# A minibinder for a Thermoactinomycetaceae DUF4240 domain

A tryptophan near the start of the chain is the landmark of this site on a DUF4240 domain-containing protein from Thermoactinomycetaceae. Leucines and acidic side chains surround it on a largely helical surface. The binder is a 92-residue helical minibinder. All structures and binding outcomes here are computed predictions, not measurements.

Target: MLAEWLITEYEQNGHLAAEGEVYLPVSAIHEFVKDCVDLNIAIIGLDYVLKQDENFYIRLNSLDCSEILASFTDWNSLVEYCNHIVLSNIEGEQTSENMEYFIPIMIEEFNWRISHLL

Starting design: MSEESEERRKILKAMAKELKEYQEQLQKIQEENPEGLEENPEVQEILEKILEAMIRMFVYWAKINGDGPEAAERLEKLSPDVLFQYYFGPPN

Edits always refer to the binder, and each design is made from, and compared with, the best design so far.

## The edges of the interface

K20Q+Y86M is predicted to impair binding severely. Beforehand, binder K20 rests against target N76, while binder Y86 lies against target R113, I114 and L117 and makes a backbone hydrogen bond to R113. The edited binder has no reliable placement, and this design cannot separate the effects of the two edits.

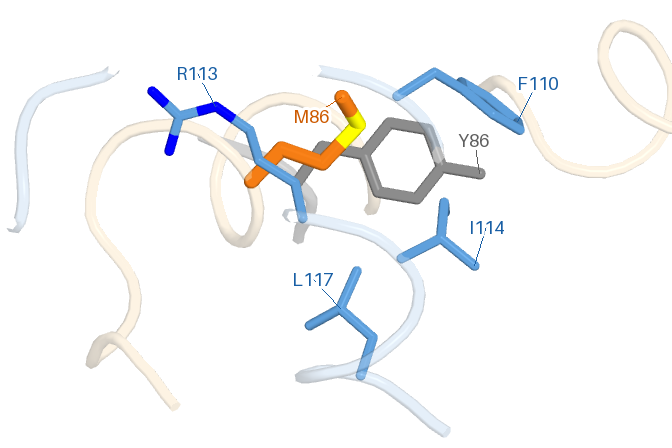
Y86M near target F110, R113, I114 and L117, with the old side chain in gray, the new one in orange and target residues in blue. Throughout, dashed lines are the polar contacts of just the one model drawn; only those that persist from model to model count as bonds in the text.

With E4Q, computed binding goes down sharply. Binder E4 has no stable contact with the target, yet removing its charge leaves the complex uncertain. The contacts do not explain this.

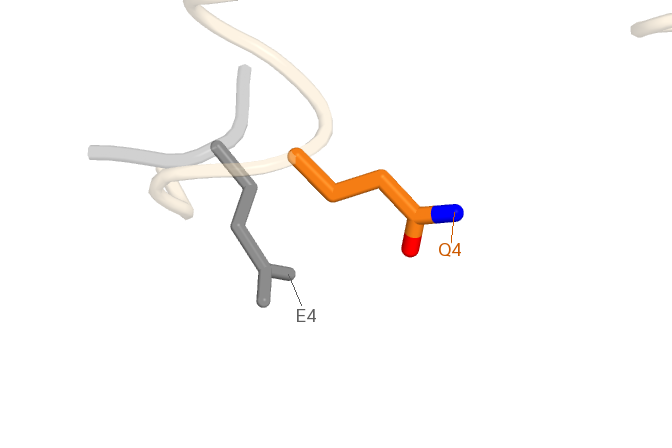
E4Q, with no target residue close enough to be drawn.

E70K is expected to reduce affinity. Binder E70, in helix 3, also lacks a persistent partner in the starting design. Reversing its charge gives no dependable binding geometry, so the cause remains open.

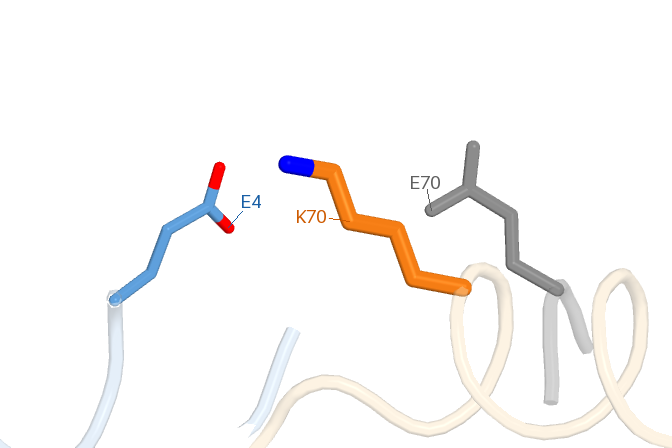
E70K and target E4.

## Helix 1 and the surroundings of target W5

R9K is predicted to impair binding. Binder R9 lies against target W5 and L6 and forms salt bridges with target E31 and D35. Lysine keeps the charge but is shorter and offers fewer hydrogen-bonding directions. That may matter, although the new complex is too uncertain to show it.

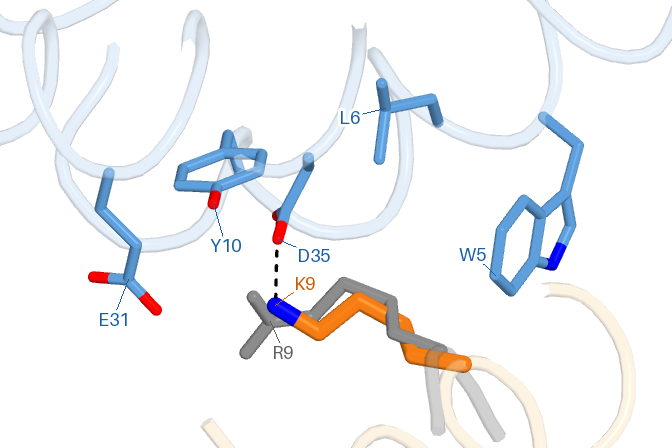
R9K among target W5, L6, Y10, E31 and D35.

Q23Y is predicted to be very damaging. Binder Q23 hydrogen-bonds to target E109, and with tyrosine the binder finds no convincing position. A bulky, rigid ring probably cannot reproduce the geometry of the flexible amide.

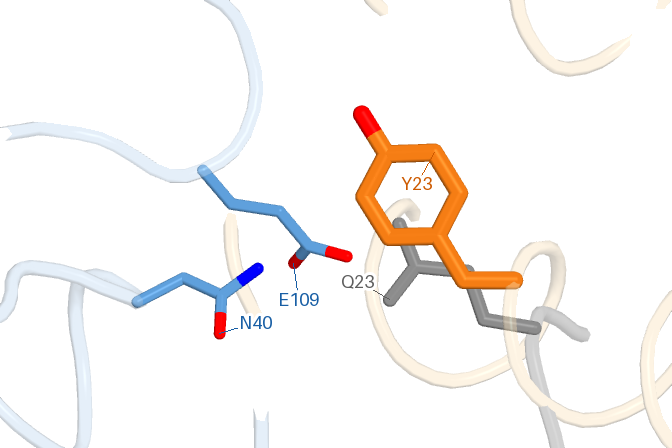
Q23Y near target N40 and E109.

Computed binding drops steeply for R9Y+I64Y, and no trustworthy complex emerges. Both original side chains touch target W5, and binder R9 also pairs with target E31 and D35. Lost charge and crowding around the tryptophan are both plausible causes, but neither edit is isolated.

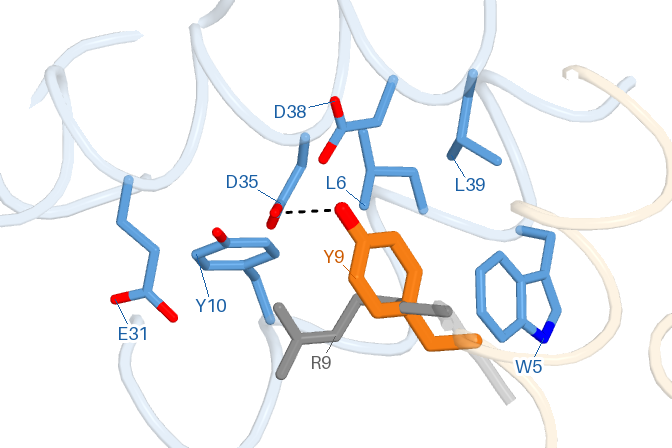
R9Y with target W5, L6, E31, D35 and their neighbors.

M1F+N65I is expected to reduce affinity. Binder M1 touches target E9 and Y10, whereas phenylalanine shifts to Y10 and E31. Binder position 65 meets target W5 as either asparagine or isoleucine, and binder R9 loses touch with target L6. Added hydrophobicity brings no predicted benefit in this pair.

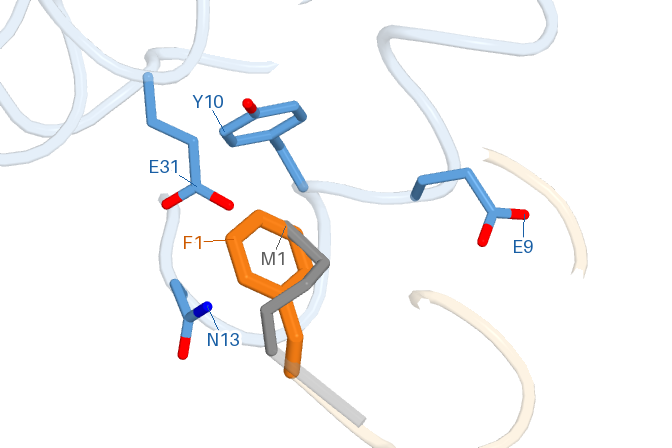
M1F near target E9, Y10, N13 and E31.

## Helix 4 and the target's C-terminal helix

Y86M alone is predicted to improve binding, and this becomes the best design so far. Methionine keeps the backbone hydrogen bond and packing with target R113 but gives up target I114 and L117. Elsewhere, binder R74 reaches target F110, binder P91 meets target T73, and binder N92 hydrogen-bonds to the backbone of target W112. Binder K20 and M54 lose their contacts with target N76 and F110, respectively.

The flexible methionine may let this end of the binder settle differently. The result also suggests that the earlier K20Q+Y86M suffers from K20Q, alone or in combination.

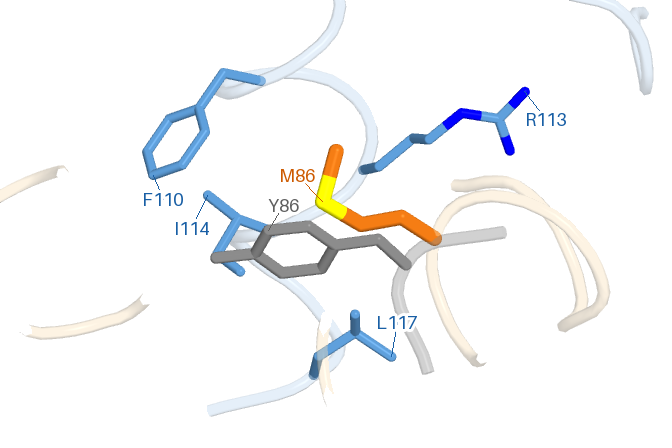
Y86M beside target F110, R113, I114 and L117.

## The acidic patch and the N-terminal ends of both chains

R9K, now on the Y86M background, is predicted to be tolerated, with computed binding about unchanged. Lysine holds on to target W5 and the D35 salt bridge but loses target L6 and E31. The bridge between binder R8 and target E9 also goes, while binder Y87 gains target R113. Positive charge seems able to preserve part of arginine's role, depending on the background. The best design so far keeps R9.

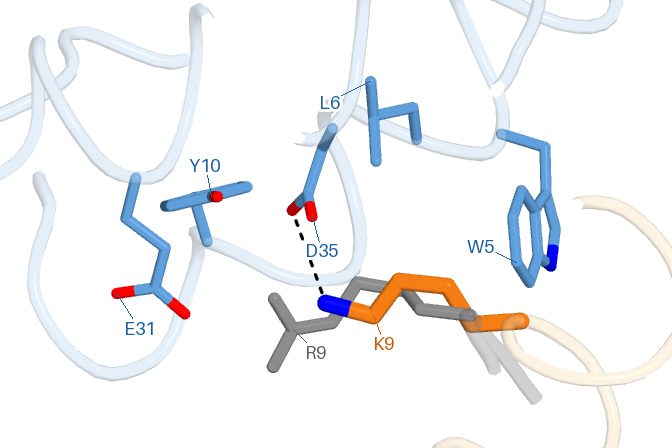
R9K alongside target W5, L6, Y10, E31 and D35.

Computed binding goes down with S5N. Binder S5 hydrogen-bonds to target E9, which the longer asparagine only grazes. Binder M1 loses target E9 and Y10, and binder R8 loses its salt bridge to E9, despite some gains at the far end of the site. Serine's small hydroxyl seems to suit the spacing of this polar cluster.

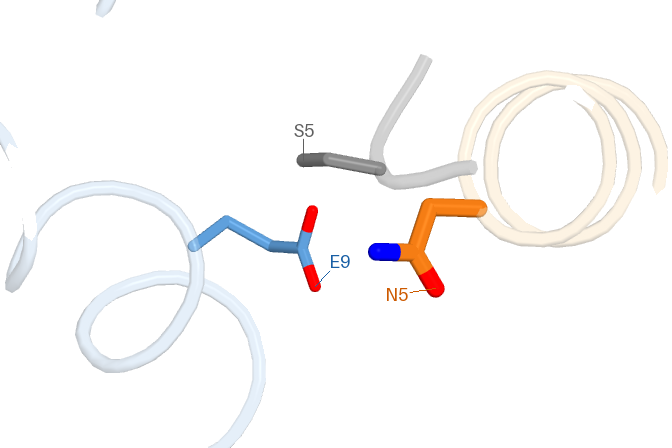
S5N and target E9.

R9W+E70I is expected to reduce affinity greatly, and the binder's placement becomes unreliable. Tryptophan cannot make the salt bridges of binder R9. In the best design so far, binder E70 hydrogen-bonds to the backbone of target M1, despite lying near the like charge of target E4, and an isoleucine side chain cannot make that bond. Either loss could contribute.

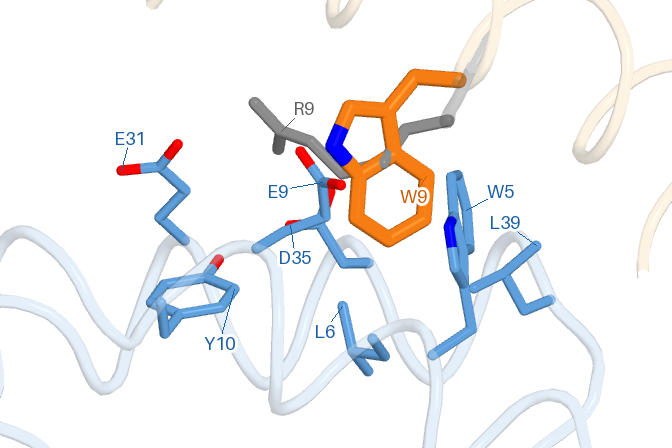
R9W among target W5, L6, E31, D35 and nearby residues.

S2A+E70Q is also predicted to be highly damaging, with no well-defined complex. Binder S2 has no lasting target contact, and glutamine could in principle retain the hydrogen bond from binder E70 to target M1. Every design that replaces E70 has lower computed binding, which hints that the glutamate matters, but S2A may share the blame here.

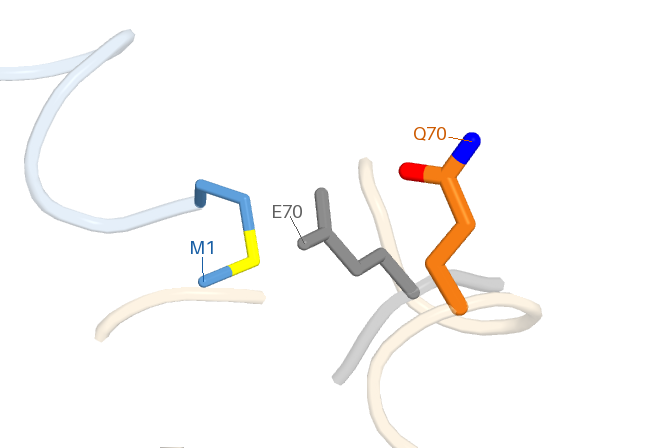
E70Q next to target M1.

For R9I+V82P, computed binding goes down a long way. Isoleucine still packs against target W5 and L6, but the salt bridges to E31 and D35 vanish. Binder V82 only brushes target I114 and L117, and proline loses even that. Binder R74, K77 and Q85 also release target F110, L118 and L117, respectively. Lost charge pairing and a proline-distorted helix 4 are both reasonable suspects.

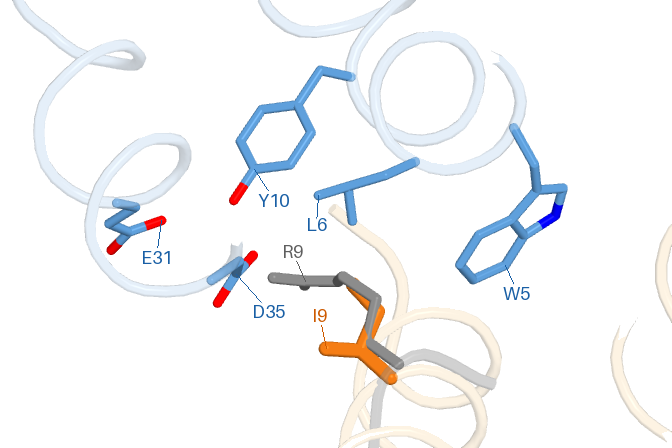
R9I near target W5, L6, Y10, E31 and D35.

S2G is predicted to impair binding. Neither serine nor glycine holds a target contact here. Binder N92 loses its hydrogen bond to target W112, while binder R8, M86 and Y87 gain packing, so the contacts give no clear explanation. Glycine may loosen the start of helix 1.

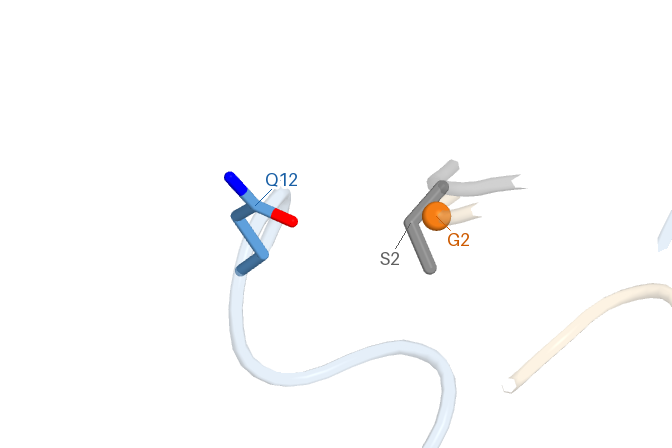
S2G with target Q12.

## Around target L39 and W5

A16V is expected to enhance affinity and is carried forward. Both alanine and valine touch target L39, but valine's extra methyl groups probably fill the space against the leucine more fully. Binder M54 also regains its contact with target F110.

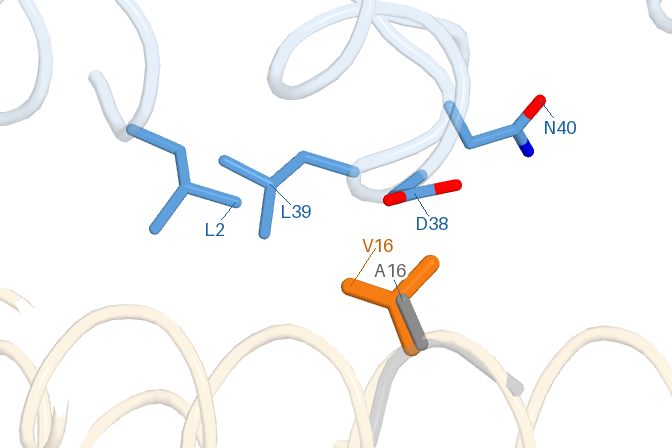
A16V beside target L2, D38, L39 and N40.

Computed binding goes up with W61L+R74N, and both edits join the best design so far. Leucine covers the same target residues as binder W61, namely M1, L2 and W5. Binder R74, which by now rests on target M1, becomes an asparagine that only skims target M1 and F110. Binder M57 gains target L2, while binder R9 loses target L6. Smaller side chains may let helix 2 sit closer, though neither edit can be credited alone.

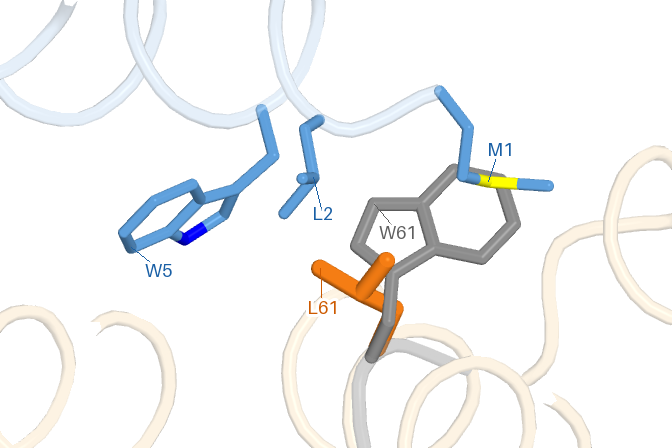
W61L against target M1, L2 and W5.

K13Y is predicted to impair binding strongly. Binder K13 lays its aliphatic stem against target L39 and forms salt bridges with target D35 and D38. Tyrosine keeps L39, reaches target W5 and hydrogen-bonds to D35, but cannot pair charges. Binder M1 and R8 also lose their hold on target E9. Aromatic packing appears to be a poor exchange for a cation at this acidic spot, and K13 stays.

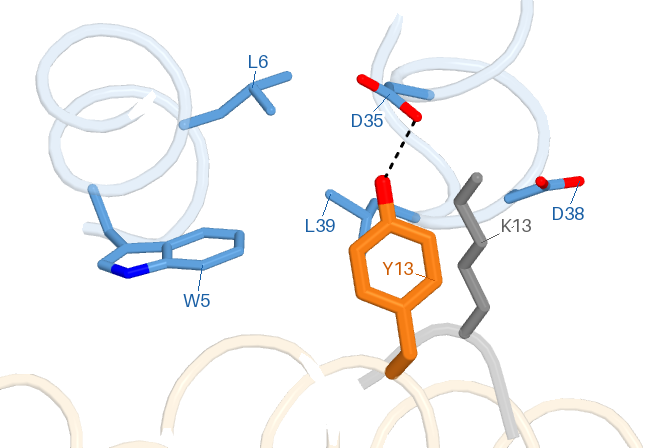
K13Y among target W5, L6, D35, D38 and L39.

## What this target wants from a binder

The best design overall carries A16V+W61L+R74N+Y86M. Its modelled interface is confident, and its predicted binding is far better than that of the start.

Final design: MSEESEERRKILKAMVKELKEYQEQLQKIQEENPEGLEENPEVQEILEKILEAMIRMFVYLAKINGDGPEAAENLEKLSPDVLFQMYFGPPN

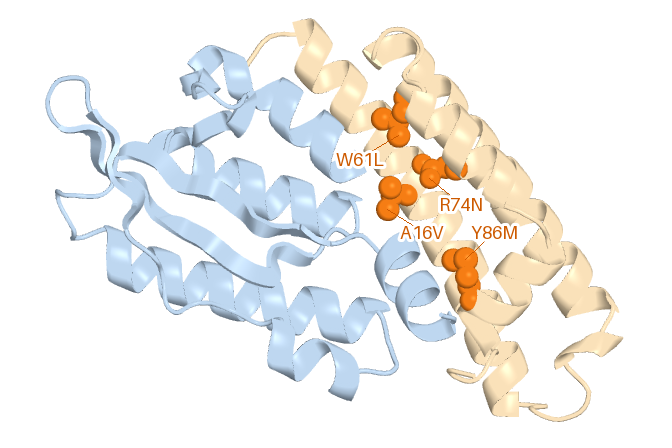
The final complex, with the target in pale blue, the binder in pale orange and the side chains that differ from the start as orange spheres.

The predictions favor positive charge facing target E31, D35 and D38. Binder R9 and K13 supply it, with stems that also pack against target W5 and L39, respectively. Lysine at position 9 is at best neutral. Binder S5 and R8 hold target E9, and the small serine is preferred to asparagine. Binder Q23 offers an amide to target E109.

The nonpolar surface appears to suit moderately sized side chains. Binder V16 meets target L39, and binder L61, introduced together with N74, covers target M1, L2 and W5 alongside binder L12, M57, F58 and I64. At the other end, binder M54 lies on target F110, and binder M86 on target R113 and L117.

The predictions argue against aromatics at binder positions 13 and 23, and against uncharged residues at position 9, although those appear only in paired edits. They also favor leaving binder S2, E4, K20 and E70 alone and keeping proline out of helix 4, even though the evidence there is less direct.